# Minibinder variants against a putative pterin-4-alpha-carbinolamine dehydratase

The target is a putative bacterial pterin-4-alpha-carbinolamine dehydratase.

Target sequence: MSEHALSQPAIHLALKHLPSWQYQNNFIVNSYRFKNFVQAFEFMGRVADYAEQQNHHPDWSNCYNKVDISLTTHELGGVSERDFKLATLIEDLYQQYYLTK

Starting binder sequence: NKIVEKTAKKLLKYADKYLKKEDLKTLPYAVYELLDEAAMLIEELKKKYGIYDEKILKDFMEEIKEGILEIVEKYFGKKSRKELKKDMEESLF

Folding the sequences together gives this model.
């Protein structure tokens, strides 16, 4: 068995574990907000560490206190388990250190 | 059907090795990937072996689901089994 892009049914099951994330246009996506720009930028630095560790990198952008993250696996032509693994690390990071009221 | 039974046993043998190495946080994603593999194998059974009987194909998927749940319970416990069983029952697989 080889790694493959997940079917939409599998993606929808996986997204139940990441309720703030959505499937859009062959990506899984989320947006995070922070108290200020410095915290948003610090968060991106920590995500970058995870991305290097996993050898899997997001399409993302930052505008002031907002970080938009999009994940897909280009070589597989769609969303895969690798995207969900990275998304899980990102979500845990946010919940543990950056969650705002 | 011998081909269907052989196909199910082969996938579940692979699933055992695959899930054994998985960690608890990412276990659900690995399980869902295996359900996709089962769906892909159903298409192979149709195309390569001419097996179109809906009852046989449904029984194949149910055998895979139960086999995966047995493996999950073996390596991760009854709580993980129950959670994934609920996911499978709410799915289109």
């Amino acid at each position: 068995m080889s790694e493959h892009a997940l079917s939409q049914p599998a993606i929808h099951l996986a997204l139940k574990h990441l309720p703030s994330w959505q499937y859009q246009n062959n990506f899984i996506v989320n947006s995070y907000r922070f108290k200020n720009f410095v915290q948003a930028f610090e968060f991106m630095g920590r995500v970058a560490d995870y991305a290097e560790q996993q050898n899997h990198h997001p399409d993302w952008s930052n505008c002031y206190n907002k970080v938009d993250i999009s994940l897909t696996t280009h070589e597989l032509g769609g969303v895969s388990e690798r995207d969900f693994k990275l998304a899980t690390l990102i979500e845990d990071l946010y919940q543990q250190y950056y969650l705002t009221k | 059907n011998k081909i269907v039974e052989k196909t199910a046993k082969k996938l579940l043998k692979y699933a055992d090795k695959y899930l054994k190495k998985e960690d608890l946080k990412t276990l659900p994603y690995a399980v869902y990937e295996l359900l996709d593999e089962a769906a892909m194998l159903i298409e192979e059974l149709k195309k390569k072996y001419g097996i179109y009987d809906e009852k046989i194909l449904k029984d194949f998927m149910e055998e895979i689901k139960e086999g995966i749940l047995e493996i999950v319970e073996k390596y991760f416990g009854k709580k993980s089994r129950k959670e994934l069983k609920k996911d499978m029952e709410e799915s289109l697989f």

All structures and binding effects here are computed estimates that experiments would have to confirm.

## 1. Leu11Val

Leu11, in the binder's first helix, only grazes target Met1. Predicted binding strength for the Leu11Val variant seems level with the starting design, which stays in place.

Valine also just brushes Met1, so shortening the side chain probably costs little. Elsewhere, binder Glu22 gains a salt bridge to target Lys85 and the backbone of binder Ala30 hydrogen-bonds to target Glu81, without evident benefit.

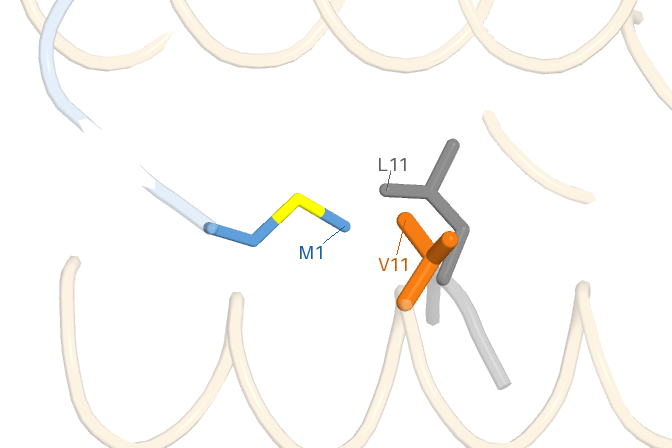
Leu11Val beside target Met1, with the old side chain in gray, the new one in orange and the target residue in blue. Only one of the repeated predictions is pictured each time, with dashes for its possible hydrogen bonds; the text follows the consensus of the predictions, so the two can differ.

## 2. Tyr32Phe

Let's talk about Tyr32Phe. Tyr32, in the binder's second helix, lies against target Ala10, Leu13, Ala14 and His17, and hydrogen-bonds to that histidine. The edit leaves predicted binding about the same and is not kept.

Phenylalanine covers the same residues without the hydrogen bond, and binder Leu11 settles against target Met1. The tyrosine hydroxyl appears to contribute little.

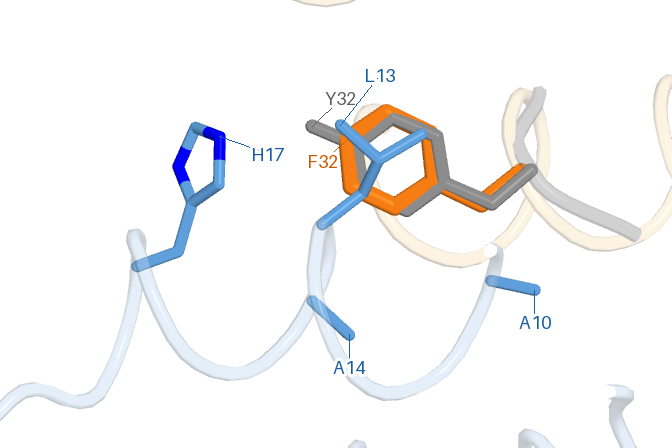
Tyr32Phe with target Ala10, Leu13, Ala14 and His17.

## 3. Thr26Ile

Binder Thr26, early in the second helix, rests against target Lys85. In the prediction, the Thr26Ile variant looks like a worse binder than the starting design, and it is dropped.

The variant cannot be placed reliably on the target, so its contacts are unknown. Isoleucine keeps threonine's branching but is larger and has no hydroxyl, which may suit this spot beside a lysine less well.

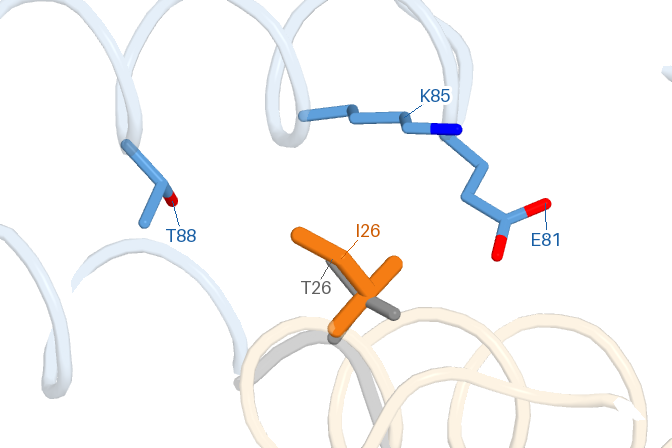
Thr26Ile with target Glu81, Lys85 and Thr88.

## 4. Tyr29Val

Tyr29, on the binder's second helix, sits against target Ala14 and Phe84 and hydrogen-bonds to target Thr88. Checked in silico, Tyr29Val looks like a large downgrade, so the starting design stands.

No trustworthy bound arrangement emerges. Tyrosine spans two target helices, and valine probably lacks both the reach and the polar tip to replace it.

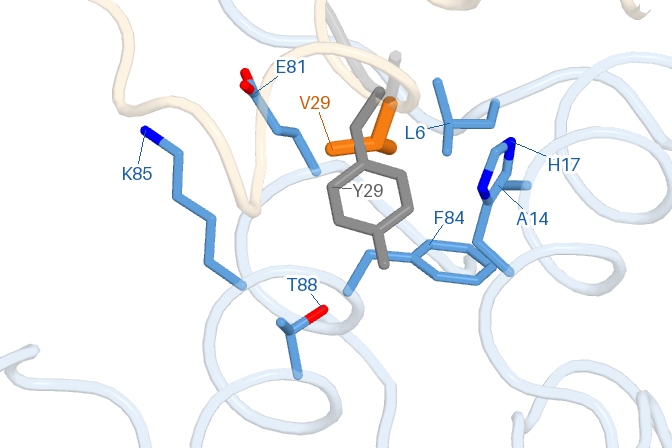
Tyr29Val among target residues including Ala14, Phe84 and Thr88.

## 5. Leu41Ile

Leu41Ile changes a residue far along the binder's second helix that makes only glancing contact with target Met1. Predicted affinity for the target: maintained. The edit is not carried forward.

Isoleucine is just as peripheral, which likely explains the tolerance. Binder Leu11 comes to rest on target Met1 and binder Glu22 pairs with target Lys85, with no clear effect.

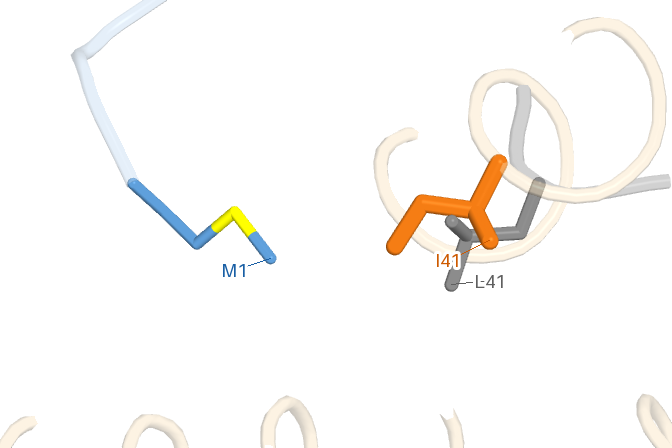
Leu41Ile near target Met1.

## 6. Glu33Ser

Binder Glu33, midway along the second helix, leans on target His4 and Leu6, with its negative charge close to that of target Glu81. Predicted binding strength for the Glu33Ser variant seems far higher than for the starting design. It becomes the best design so far.

Serine gives up the His4 and Leu6 contacts, but touches Glu81 and hydrogen-bonds to it. Binder Glu22 also forms its salt bridge to target Lys85, though that has appeared before without benefit. The likely gain is relief of repulsion between two carboxylates; this variant alone cannot say whether the hydrogen bond adds anything.

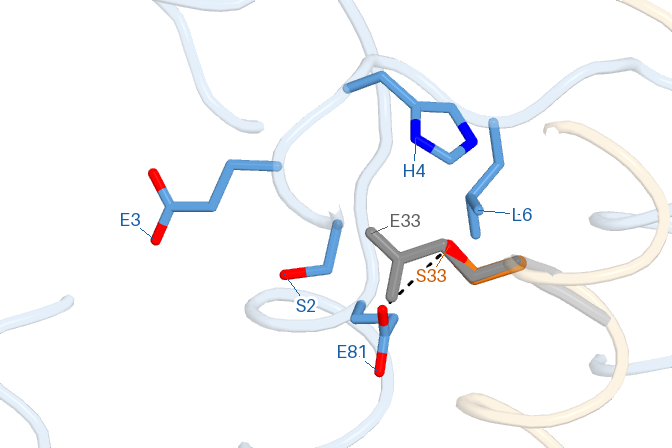
Glu33Ser with target residues including His4, Leu6 and Glu81.

## 7. Tyr29Trp

Let's talk about Tyr29Trp, which enlarges the binder side chain that meets target Ala14 and Phe84 and hydrogen-bonds to Thr88. It is predicted to hurt binding badly relative to the best design so far, and Tyr29 stays.

The modelled complex is too uncertain to read contacts from. Tryptophan may be too broad for the space, and it has no hydroxyl to offer Thr88. Taken with valine, it suggests that the site needs a particular shape and that hydrophobicity is not enough.

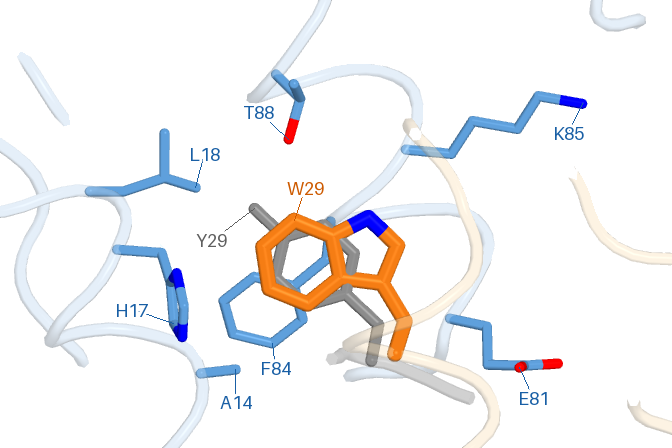
Tyr29Trp with target residues including Ala14, His17, Phe84 and Thr88.

## 8. Tyr18Lys

Tyr18, in the binder's first helix, hydrogen-bonds to target Glu81. As modelled, the Tyr18Lys variant looks like a better binder than the best design so far. Tyr18Lys+Glu33Ser goes forward.

Lysine forms a salt bridge with the same glutamate. A positive charge on a flexible side chain probably complements the carboxylate better than a neutral hydroxyl does.

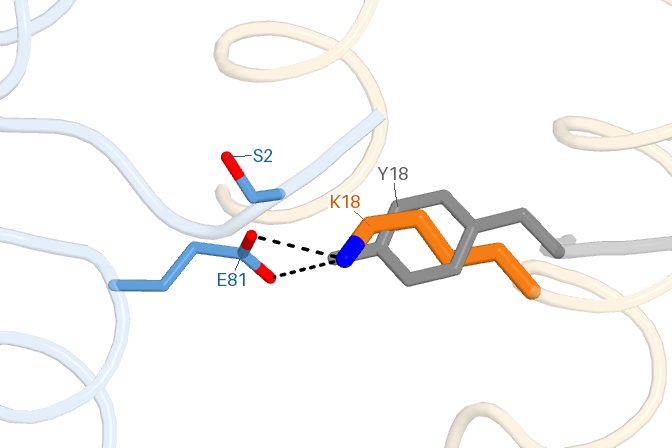
Tyr18Lys with target Ser2 and Glu81.

## 9. Lys25Ile

Binder Lys25, near the start of the second helix, makes a salt bridge with target Asp92. Checked in silico, Lys25Ile looks like a wash, and lysine is retained.

Isoleucine loses the charge pair and lies against target Thr88 instead. The new packing may offset the loss, or the salt bridge may be worth little, as is common for charges exposed to water.

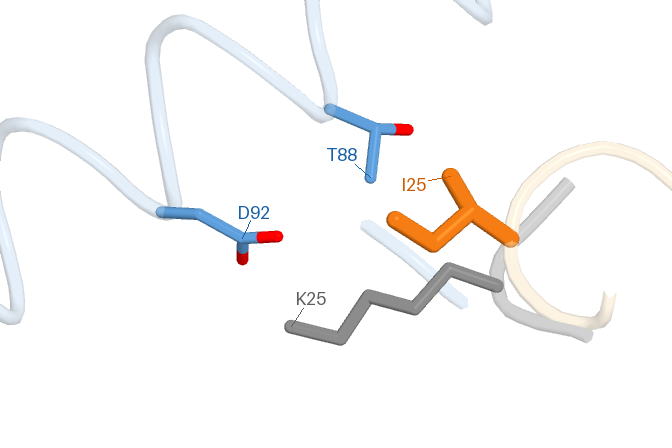
Lys25Ile with target Thr88 and Asp92.

## 10. Tyr32Leu

Tyr32Leu replaces the binder tyrosine that covers target Ala10, Leu13, Ala14 and His17 and hydrogen-bonds to the last of these. Computed affinity for the target: worsened. The best design so far is unchanged.

Leucine reaches only Leu13 and Ala14. Binder Asp36 also loses a hydrogen bond to target His4, binder Glu37 stops packing there, and binder Ser91 leaves target Leu13. These scattered losses suggest that a branched side chain, unlike a flat ring, disturbs how the binder sits.

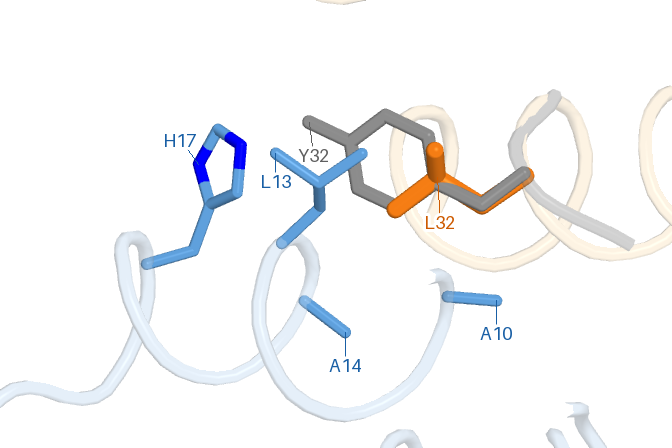
Tyr32Leu with target Ala10, Leu13, Ala14 and His17.

## 11. Tyr29Val

Tyr29Val is now made on Tyr18Lys+Glu33Ser, where binder Tyr29 contacts target Ala14, His17 and Phe84 and hydrogen-bonds to Thr88. Predicted binding strength for this variant seems lower than for the best design so far, and it is set aside.

Valine touches target Ala14, Glu81 and Phe84, but misses His17 and cannot bond to Thr88. Binder Tyr32 also loses its packing against target His17, while binder Lys25 gains contact with target Thr88. The missing reach and hydroxyl again seem the likeliest cause.

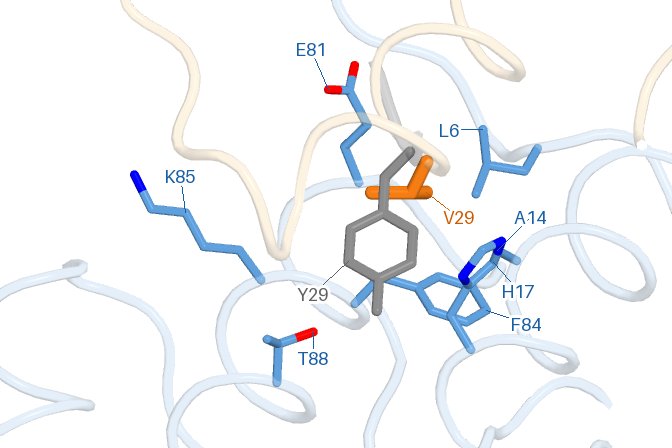
Tyr29Val with target residues including Ala14, His17, Glu81, Phe84 and Thr88.

## 12. Thr26Lys

Let's talk about Thr26Lys, at the binder position that rests on target Lys85. It is expected to hurt binding severely, so threonine stays.

The new lysine still touches Lys85 and extends to target Leu89, so the contacts alone do not explain the drop. Placing a positive charge near another lysine may be costly. Since isoleucine also fares poorly, the position may simply favor a small side chain.

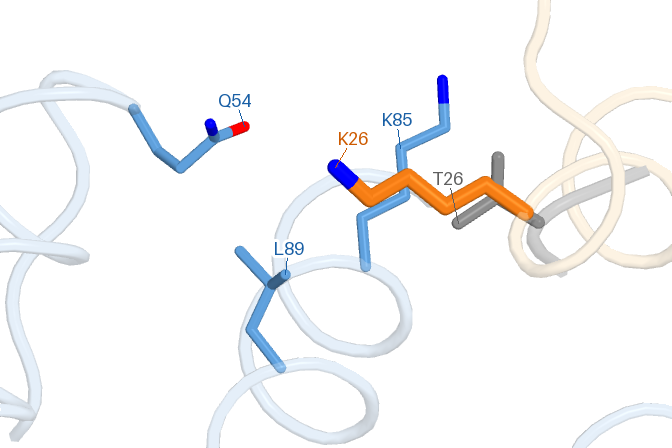
Thr26Lys with target Gln54, Lys85 and Leu89.

## 13. Pro28Ala

Pro28, in the binder's second helix, presses against target His17. In the prediction, the Pro28Ala variant looks like a much worse binder than the best design so far, and it is discarded.

Its placement on the target is unreliable, so any reason is tentative. Proline's ring both supplies a surface for His17 and restricts the backbone, and it may shape the stretch that presents binder Thr26 and Tyr29.

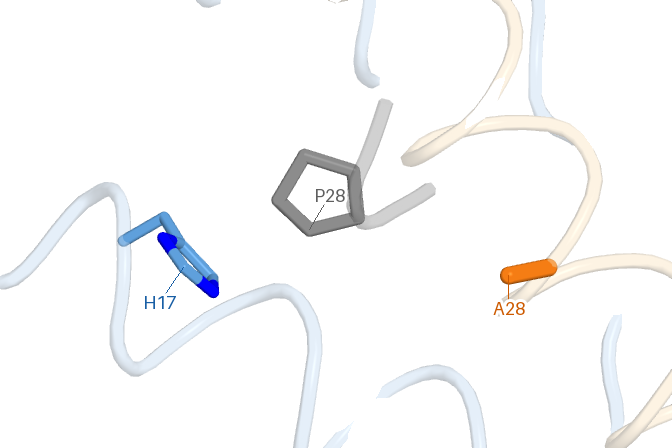
Pro28Ala, laid onto the earlier design's pose, beside target His17.

## 14. Tyr32Ala

Tyr32Ala leaves only a methyl group where the binder's tyrosine meets target Ala10, Leu13 and Ala14 and both touches and hydrogen-bonds to His17. Checked in silico, it looks like an upgrade. Tyr18Lys+Tyr32Ala+Glu33Ser becomes the best design so far.

Alanine touches only Ala10. Binder Asp87, in the fourth helix, now meets target Leu13 as binder Ser91 and Phe93 leave it, and binder Lys25 gains contact with target Thr88. These shifts do not clearly account for the gain. One reading is that a flat ring is tolerated and branched leucine fits awkwardly, while a very small residue lets the surrounding surfaces settle together.

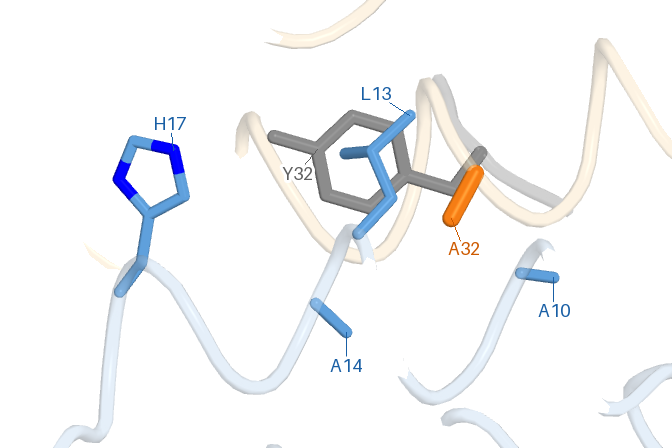
Tyr32Ala with target Ala10, Leu13, Ala14 and His17.

## 15. Leu11Ile

Leu11Ile alters a residue in the binder's first helix that now lies against target Met1. Modelled affinity for the target: maintained. Leucine remains.

Isoleucine makes the same contact. Together with the valine result, this suggests that the exact shape of the aliphatic side chain matters little here.

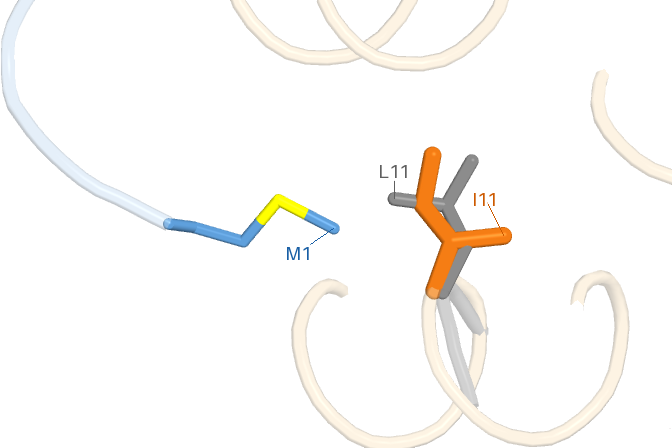
Leu11Ile beside target Met1.

## 16. Tyr14Phe

Binder Tyr14, a turn further along the first helix, also rests on target Met1. Predicted binding strength for the Tyr14Phe variant seems level with the best design so far, and the edit is not adopted.

Phenylalanine preserves the contact. Aromatic rings generally sit well against methionine, and the hydroxyl appears unnecessary.

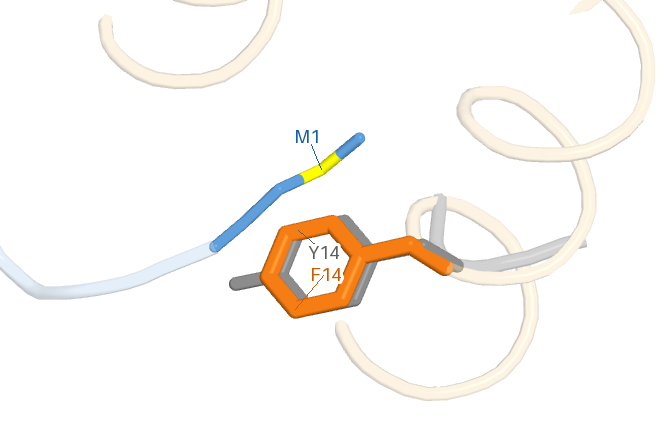
Tyr14Phe beside target Met1.

## 17. Ser33Ala

Let's talk about Ser33Ala. Binder Ser33 touches target Glu81 and hydrogen-bonds to it. The edit makes no appreciable difference to predicted binding, so serine is kept.

Alanine still touches Glu81 but loses the hydrogen bond. The large gain from Glu33Ser therefore probably comes mainly from removing the glutamate, with its charge and bulk, and owes little to serine's hydroxyl.

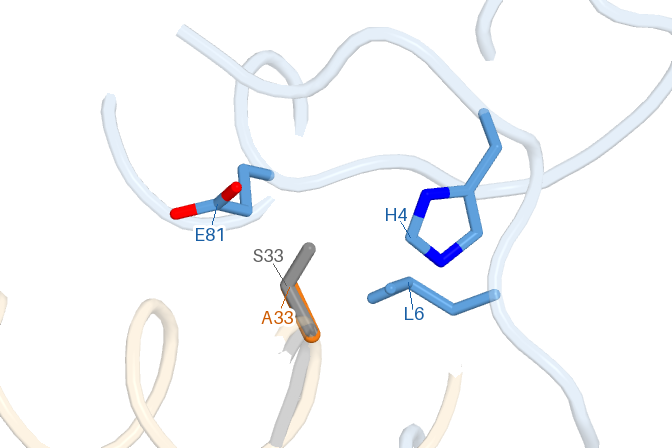
Ser33Ala with target His4, Leu6 and Glu81.

## The best design and what the target favors

The best design overall is Tyr18Lys+Tyr32Ala+Glu33Ser. It is predicted to bind far better than the starting design, and its interface is modelled with confidence.

Final binder sequence: NKIVEKTAKKLLKYADKKLKKEDLKTLPYAVASLLDEAAMLIEELKKKYGIYDEKILKDFMEEIKEGILEIVEKYFGKKSRKELKKDMEESLF

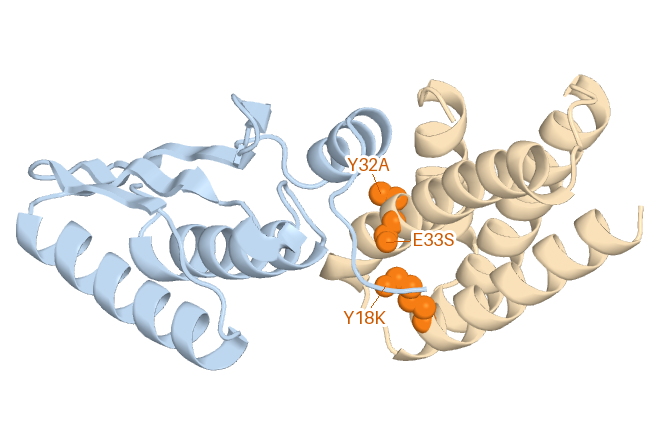
The final complex, with the target in pale blue, the binder in pale orange and the side chains changed by Tyr18Lys+Tyr32Ala+Glu33Ser as orange spheres.

The predictions favor an interface built on the binder's second helix, where Thr26, Pro28 and Tyr29 tolerate none of the replacements tried. They point to a small polar residue at 26 against target Lys85, proline at 28 against target His17, and tyrosine at 29 to span target Ala14 and Phe84 and bond to Thr88. Alanine does best at binder position 32, although aromatic rings there touch more of the target.

Around target Glu81, the predictions favor a small neutral residue at binder position 33 and a positive one at 18. Binder positions 11, 14 and 41, near target Met1, accept conservative hydrophobic swaps, and position 25 takes lysine or isoleucine. Other modelled contacts remain untested by edits, including binder Asp36, Glu37 and Met40 around target His4, binder Asp87 with target His17, binder Glu90 with target Lys16, and binder Phe93 on target Pro9 and Ala10.

In the binder, the predictions argue against a negative charge at 33, larger side chains at 26, losing the proline at 28, valine or tryptophan at 29, and leucine at 32.